# Mutating a nanobody against a HaeIII family restriction endonuclease

The starting design was a 126-residue nanobody directed at a Streptococcus HaeIII family restriction endonuclease, or possibly one domain of it.

Target: MSKGKAFEYATAIIFYNHIKQFGGIVQIVNDNNFQNVQACFNALNNNEQDELMRAATAGCIEVLNLEPVLQNINEPLTISIAPDYFGQAGDVRDVILAKRGWEIGISCKNNLFTD

Starting nanobody: QVQLQESGGGLVQAGGSLTLSCAVSGLTSSNAIVGWFRQAPGKEREFVAAIDTEFGTTYYTDSVKGRFTISRDNAKNTVFLQMNSLKPEDTAVYYCAAYPVVVYPSPHIADNYDYWGQGTQVTVSS

Modelled complex:
């Protein structure tokens, strides 16, 4: 069971929900990468799912405070799960947030907030 | 106006199967949680399962995981609870409930749910 993959899913969902709540235009790329992490999340029990969603929420709030461009609801945001070959090339980004001319990667390895 | 209508309850022998349906109308949010709770006589209402309407994320209480499957048909605005390998302890009134997702979904917490159905009885005989 991959909690790291499940946390990538929780991270993507929480960012999606935050942007939608503020009236933003947002989509998640629903490809095989997303479907794989979704399956990992769905396989967890309720307590594990809740733990990951709480952690993703805290991480999302921190990123939103640090990146004001994410609060611009007039620019569409795309959320995707980084393919596995990114790790083979040394790229540690697991969830990618992208707008026109801008991109940020979120690392989910070993839990975004280990403390 | 949001309305939830359950169907599919009934009497079934232990080891049997039953499918509950929840028809959801009037919910304007593109993403909502639709869940099932149950209450046996003299007991607290307890969480059973939930699904979100946007991505199909599923949530189960431990006692039903592997036996119950929640699913959705967004074209018909209907959520289903397939209950297999039923046990006498599954006997309860089953309630469909829903709430729009704000940011942090906590579908096991009954107080988060804004809308509730009237309930359907499930009775599992030994």
């Amino acid at each position: 069971m991959s909690k790291g993959k499940a946390f990538e899913y929780a991270t993507a969902i929480i960012f999606y929900n935050h942007i939608k709540q503020f009236g933003g235009i947002v989509q998640i790329v629903n490809d095989n990468n997303f479907q794989n992490v979704q399956a990992c999340f769905n396989a967890l029990n309720n307590n594990e799912q809740d733990e990951l969603m709480r952690a993703a929420t805290a991480g999302c709030i921190e990123v939103l405070n640090l990146e004001p461009v994410l609060q611009n609801i007039n620019e569409p945001l795309t959320i995707s799960i980084a393919p596995d070959y990114f790790g083979q090339a040394g790229d540690v980004r697991d969830v990618i947030l992208a707008k026109r001319g801008w991109e940020i990667g979120i690392s989910c390895k070993n839990n975004l907030f280990t403390d | 106006q949001v309305q939830l209508q359950e169907s599919g309850g009934g009497l079934v022998q232990a080891g049997g199967s039953l499918t509950l349906s929840c028809a959801v109308s009037g919910l304007t949010s593109s993403n909502a949680i639709v869940g099932w709770f149950r209450q046996a006589p003299g007991k607290e209402r307890e969480f059973v399962a939930a699904i979100d309407t946007e991505f199909g994320t599923t949530y189960y209480t431990d006692s039903v995981k592997g036996r119950f499957t929640i699913s959705r048909d967004n074209a018909k605005n209907t959520v289903f609870l397939q209950m297999n390998s039923l046990k006498p302890e599954d006997t309860a009134v089953y309630y469909c409930a829903a709430y729009p997702v704000v940011v942090y979904p906590s579908p096991h917490i009954a107080d988060n749910y804004d809308y509730w159905g009237q309930g359907t009885q499930v009775t599992v005989s030994s």

All structures and binding changes here came from a computational model's assessment of predicted interfaces, not from measurements. Numbering runs sequentially along each chain, without an antibody scheme.

The nanobody sat on a largely helical surface. Its CDR2 lay against target Tyr9, Tyr16, Phe34, Phe41 and their neighbours, while CDR3 reached from target Asn17 and Gln21 to Asp50, Met53 and Arg54. Framework Lys65 hydrogen-bonded to the backbone of target Ala43 and Leu44.

## His108Arg

Binder His108, in CDR3, hydrogen-bonded to target Asn46 and rested against Asp50. Replacing it with arginine was expected to reduce affinity, so the starting design was kept. Arg108 bonded to target Asn46 and Gln49 and formed a salt bridge with Asp50, but binder Tyr59 and Val103 lost contacts. Accommodating the longer side chain may have disturbed the fit.

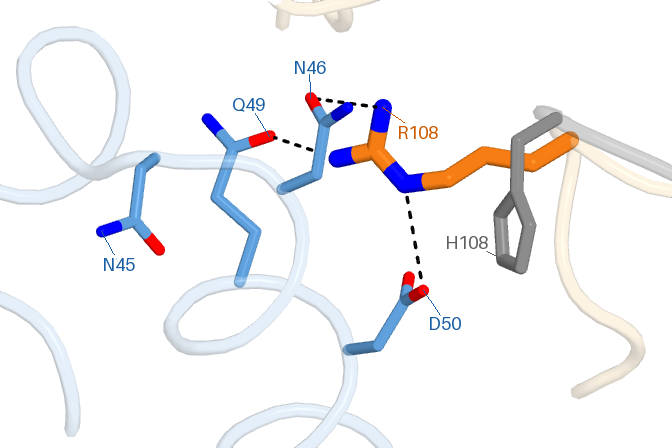
His108Arg, with the old side chain gray, the new one orange, and target Asn46, Gln49 and Asp50 blue. Dashes in these pictures mark polar contacts in a single prediction; some don't hold up in repeat predictions, and the text doesn't count them.

## Pro105Phe

Binder Pro105, in CDR3, lay against target Met53. The phenylalanine variant was more likely to bind, by the model, and became the best design so far. Phe105 had no lasting target contact, but binder Ser106 gained a hydrogen bond to target Asp50 and Tyr104 settled against that residue, while some Val103 and Tyr104 contacts disappeared. Removing proline's backbone constraint may have let the loop reseat.

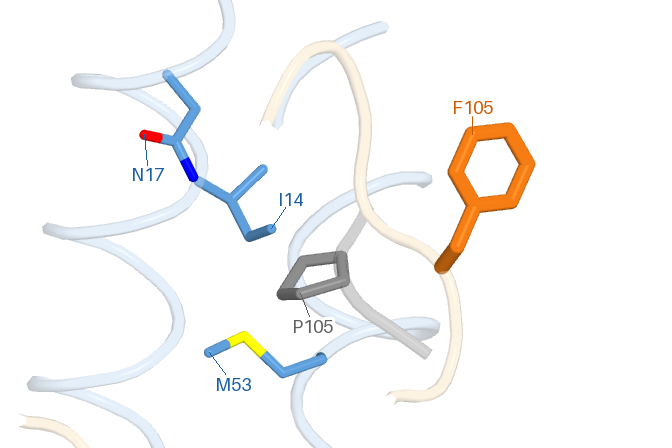
Pro105Phe near target Ile14, Asn17 and Met53.

## His108Arg with Phe105 present

Binder His108 now leaned on target Asn46 and Asp50. Arginine was expected to reduce affinity sharply this time and was dropped. The model could not place the nanobody reliably, so no contacts explained the loss.

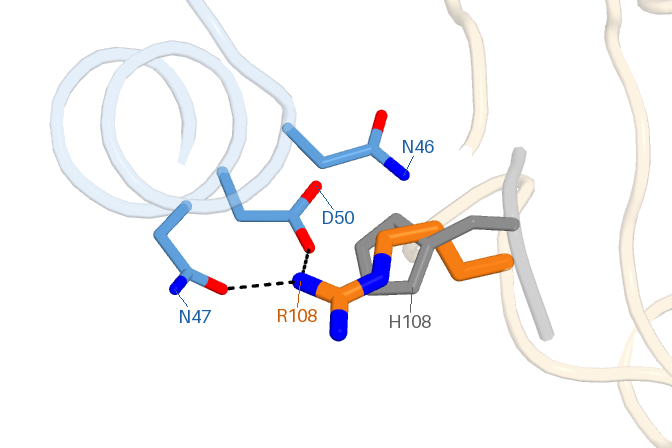
His108Arg beside target Asn46, Asn47 and Asp50.

## Phe105Pro and Ala110Glu

Neither of these CDR3 residues touched the target consistently. Mutating both made binding less likely, by the model, and Phe105 and Ala110 stayed. Pro105 recovered its contact with target Met53, while Glu110 found no partner. The loss was consistent with proline being unfavorable here, although the glutamate could have contributed.

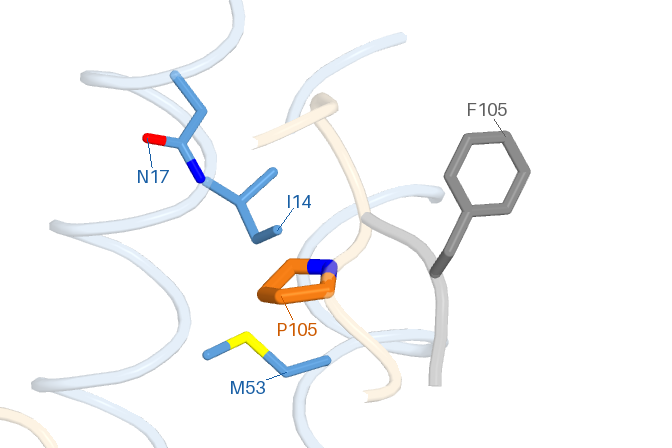
Phe105Pro near target Ile14, Asn17 and Met53.

## Ser30Glu and Thr58Val

Binder Ser30, in CDR1, grazed target Lys20, and the backbone of Thr58, in CDR2, hydrogen-bonded to target Asn42 and Gln49. Expected affinity was essentially unchanged, and the pair was not adopted. Glu30 formed a salt bridge with Lys20, and Val58 kept the backbone bonds while leaning on Asn42. Exposed salt bridges often barely repay the cost of shedding water, which may have applied here.

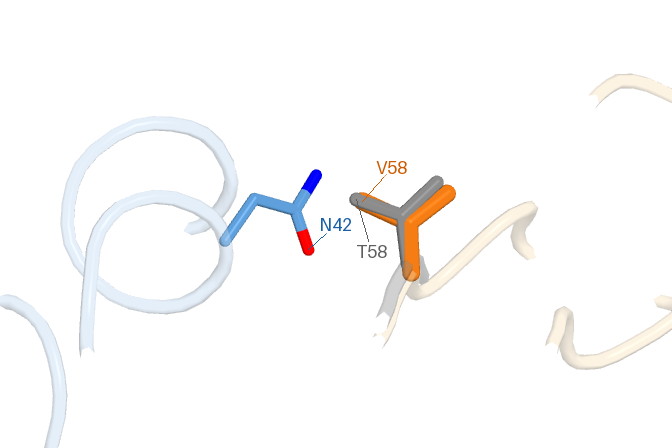
Thr58Val beside target Asn42.

## Tyr104Asn

Binder Tyr104, in CDR3, hydrogen-bonded to target Asp50 and lay across Met53 and Arg54. With asparagine, the nanobody was far less likely to bind, by the model, so tyrosine stayed. Asn104 held no stable contact, probably because it was too short to cover this stretch of helix.

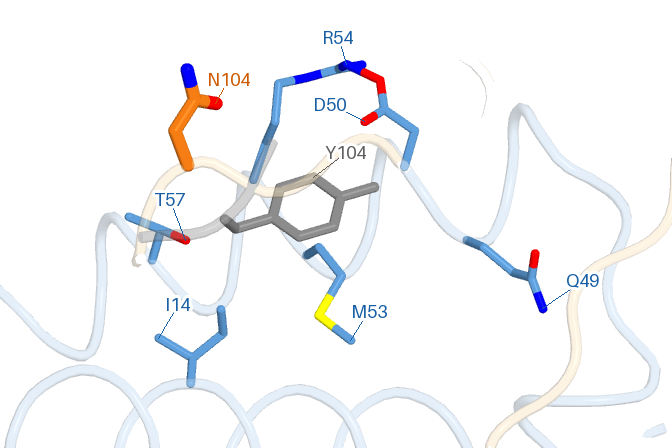
Tyr104Asn facing target Asp50, Met53 and Arg54.

## Thr57Val

Binder Thr57, in CDR2, hydrogen-bonded to target Tyr9 and nestled against Tyr9 and Phe41. A large drop in affinity was expected for valine, which was rejected. No dependable binding arrangement emerged. Valine has nearly threonine's shape but lacks its hydroxyl, suggesting that the bond to Tyr9 mattered.

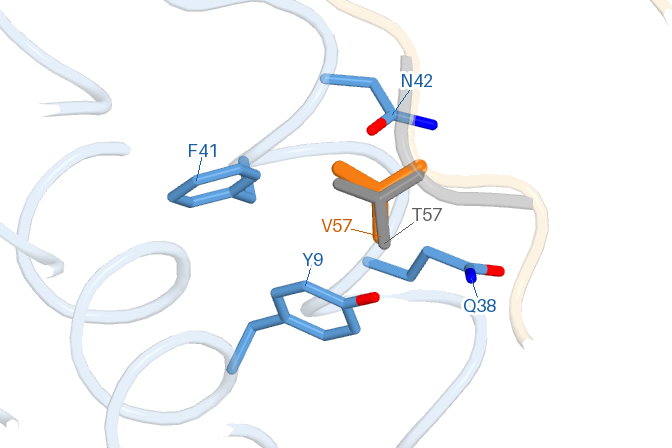
Thr57Val beside target Tyr9 and Phe41.

## Tyr104Ser

The binder's Tyr104, still spanning target Asp50, Met53 and Arg54, was changed to serine. This too was expected to reduce affinity greatly and was discarded. Ser104 lost those contacts, and binder Phe105 touched Met53 instead. A hydroxyl apparently achieved little without a ring to provide reach and surface.

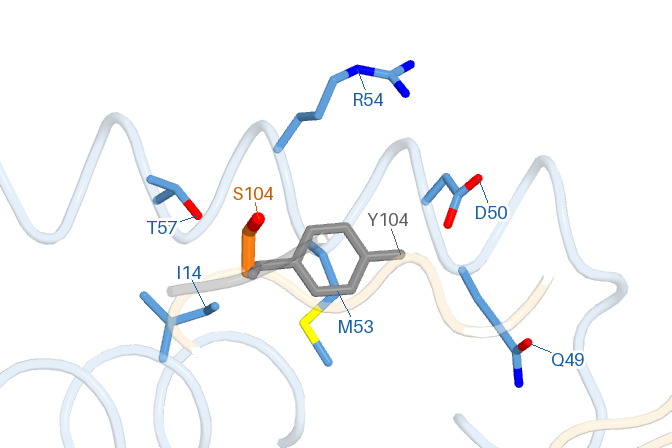
Tyr104Ser facing target Asp50, Met53 and Arg54.

## Thr57Ser and Tyr59Pro

In CDR2, binder Thr57 bonded to target Tyr9, and Tyr59 rested against target Phe41 and Gln49. The model made the double mutant much less likely to bind, and it was set aside. Its placement was uncertain. Serine kept a hydroxyl but lost a methyl group, while proline removed a ring and constrained the backbone. Either could have been responsible.

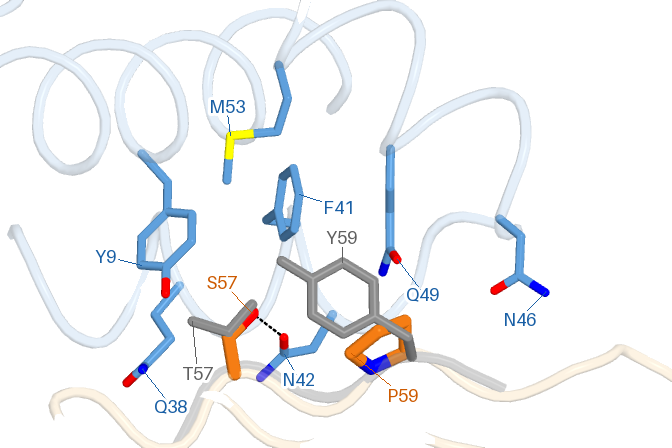
Thr57Ser and Tyr59Pro near target Tyr9, Phe41 and Gln49.

## Val102Thr

Binder Val102, in CDR3, sat against target Gln21. Threonine was expected to enhance affinity, and this variant became the best design so far. Thr102 only brushed target Asn17 and Gln21, so direct contacts did not explain the gain. A hydroxyl may have suited these polar surroundings better than a methyl.

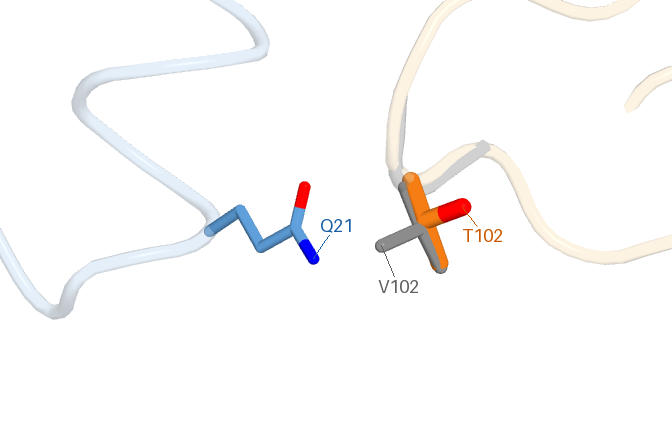
Val102Thr beside target Gln21.

## His108Asn

Binder His108 lay against target Asn46 and Asp50. Asparagine left binding about as likely as before, by the model, and histidine was retained. Asn108 hydrogen-bonded to Asn46 but no longer touched Asp50, and binder Phe47 lost its contact with Asn46. Given the arginine results, this site seemed to prefer compact polar residues.

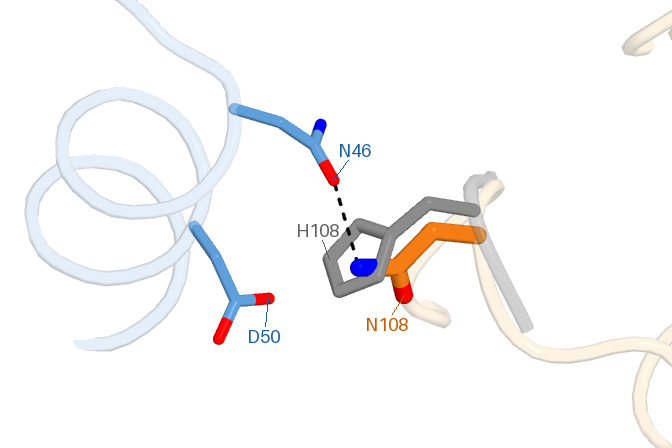
His108Asn beside target Asn46 and Asp50.

## Glu54Asp and Gly56Arg

In CDR2, binder Glu54 touched and hydrogen-bonded to target Tyr16, while Gly56 skimmed target Gln38 and Asn42. Together the mutations were expected to enhance affinity, and both entered the best design so far. Asp54 preserved the Tyr16 contacts. The backbone of Arg56 bonded to Asn42, as did the side chain of binder Thr58, while Phe55 lost its backbone bond to Gln38. The loop may have shifted toward Asn42, but this variant could not separate the two mutations' effects.

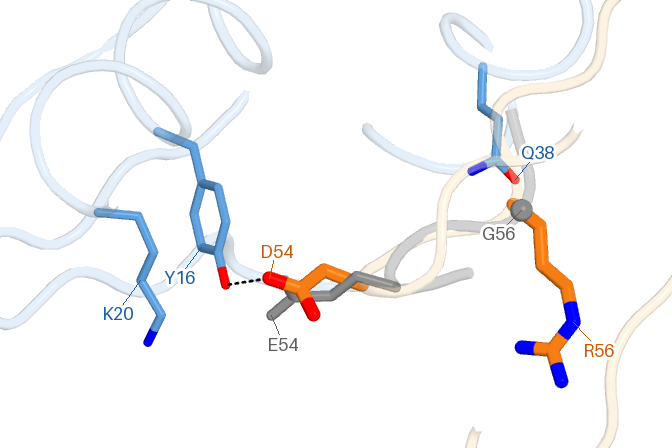
Glu54Asp and Gly56Arg near target Tyr16, Lys20 and Gln38.

## Phe55Tyr and Thr57Tyr

Binder Phe55, in CDR2, occupied a hydrophobic patch of target Ile13, Tyr16, Ile28 and Phe34, and Thr57 met target Tyr9 and Phe41. Two tyrosines made binding far less likely, by the model, and neither was kept. The prediction gave no trustworthy complex. A buried hydroxyl at 55, crowding at 57, or both could have been the cause.

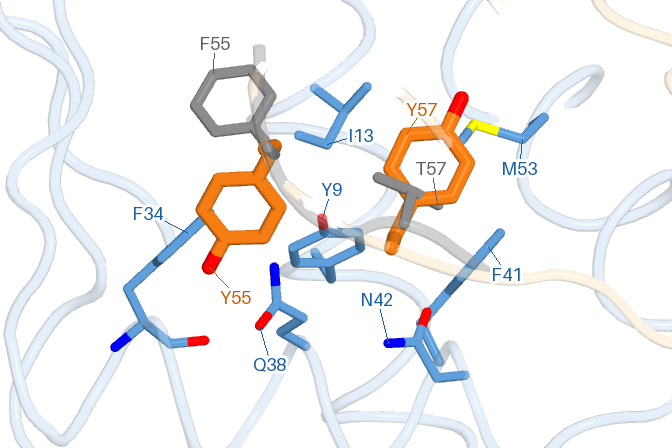
Phe55Tyr and Thr57Tyr laid onto the earlier design's pose, near target Tyr9, Ile13, Phe34 and Phe41.

## Asp54Glu

Binder Asp54 contacted target Tyr16, including through a hydrogen bond. Restoring glutamate alone was expected to reduce affinity, so aspartate remained. Glu54 still bonded to Tyr16, but binder Arg56 lost its backbone bond to target Asn42 as Phe55 regained one to Gln38. With Arg56 present, the shorter acid seemed to position the loop better.

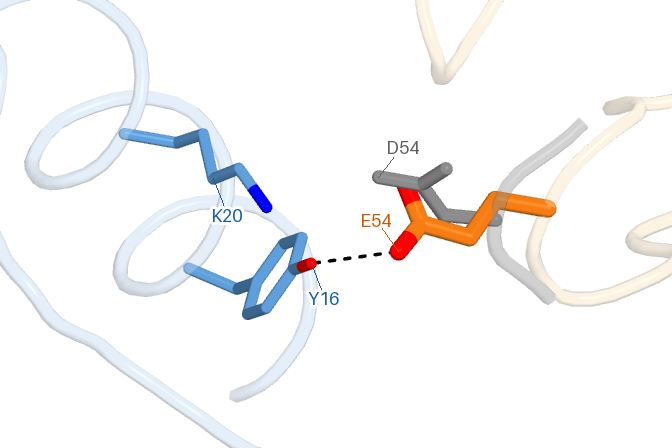
Asp54Glu beside target Tyr16 and Lys20.

## Asp54Glu and Thr102Val

Binder Asp54 bonded to target Tyr16, and Thr102 lay at the edge of target Gln21. Reverting both gave a nanobody less likely to bind, by the model, and the best design so far stood. Glu54 kept the Tyr16 bond, and Val102 pressed against Gln21 again. The result agreed with the earlier single mutations, though the contacts did not explain it.

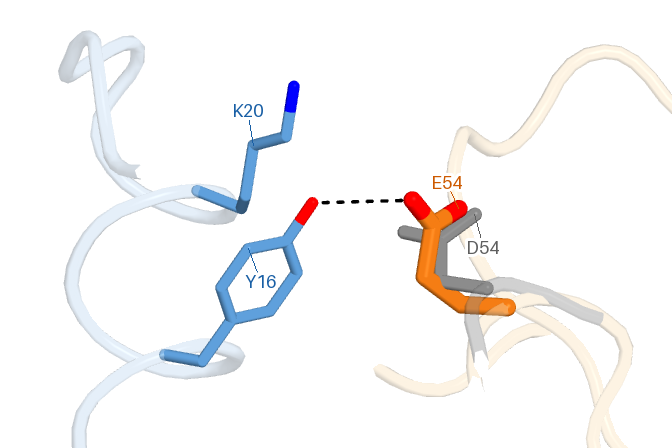
Asp54Glu near target Tyr16 and Lys20.

## Phe55Gln

Binder Phe55 still sat among target Ile13, Tyr16, Ile28 and Phe34. Glutamine was expected to reduce affinity severely and was not carried forward. Gln55 reached all but Phe34, and binder Arg56 lost its bond to target Asn42. A polar amide was probably a poor substitute for a ring in this patch, even with a new salt bridge between binder Asp54 and target Lys20.

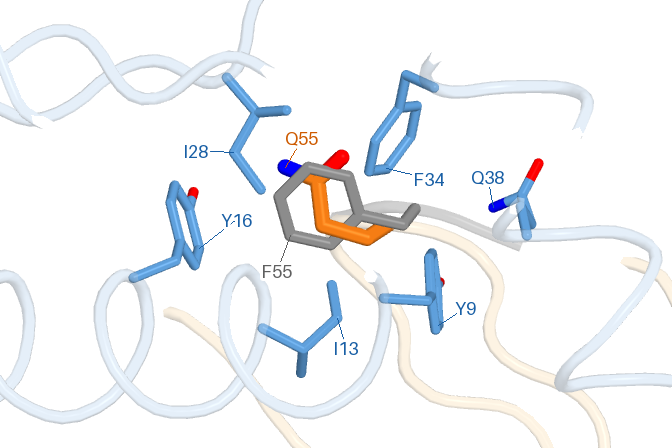
Phe55Gln among target Ile13, Tyr16, Ile28 and Phe34.

## The final design

The best design overall carried Glu54Asp, Gly56Arg, Val102Thr and Pro105Phe. By the model, it was far more likely to bind than the starting nanobody, and its interface was predicted with confidence.

Final nanobody: QVQLQESGGGLVQAGGSLTLSCAVSGLTSSNAIVGWFRQAPGKEREFVAAIDTDFRTTYYTDSVKGRFTISRDNAKNTVFLQMNSLKPEDTAVYYCAAYPVTVYFSPHIADNYDYWGQGTQVTVSS

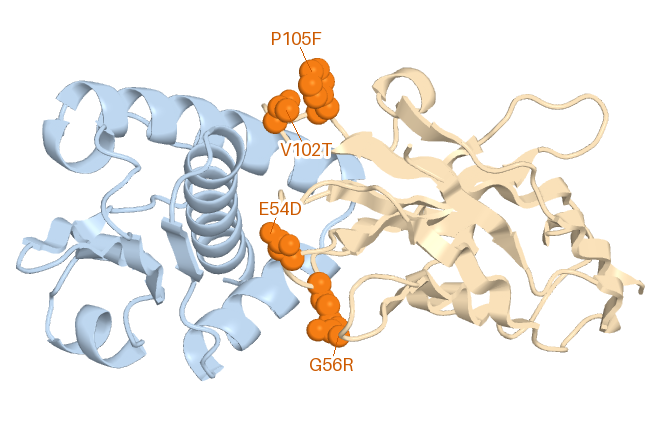
The final complex, with the target pale blue, the binder pale orange and the mutated side chains as orange spheres.

## What this target wants from a binder

The predictions favored an interface carried by binder positions 55, 57 and 104. These called for phenylalanine in the hydrophobic patch around target Ile13 and Phe34, threonine bonding to target Tyr9, and tyrosine spanning target Asp50, Met53 and Arg54. Binder Tyr59 also covered target Phe41, but was never mutated alone.

Around these anchors, the model preferred aspartate at 54 alongside Arg56, threonine at 102, phenylalanine over proline at 105, and histidine or asparagine at 108. It disfavored glutamine at 55, valine at 57, small polar residues at 104 and arginine at 108. No variant that added a salt bridge improved predicted affinity, so the predictions favored preserving the anchors and the seating of both loops over adding charge pairs.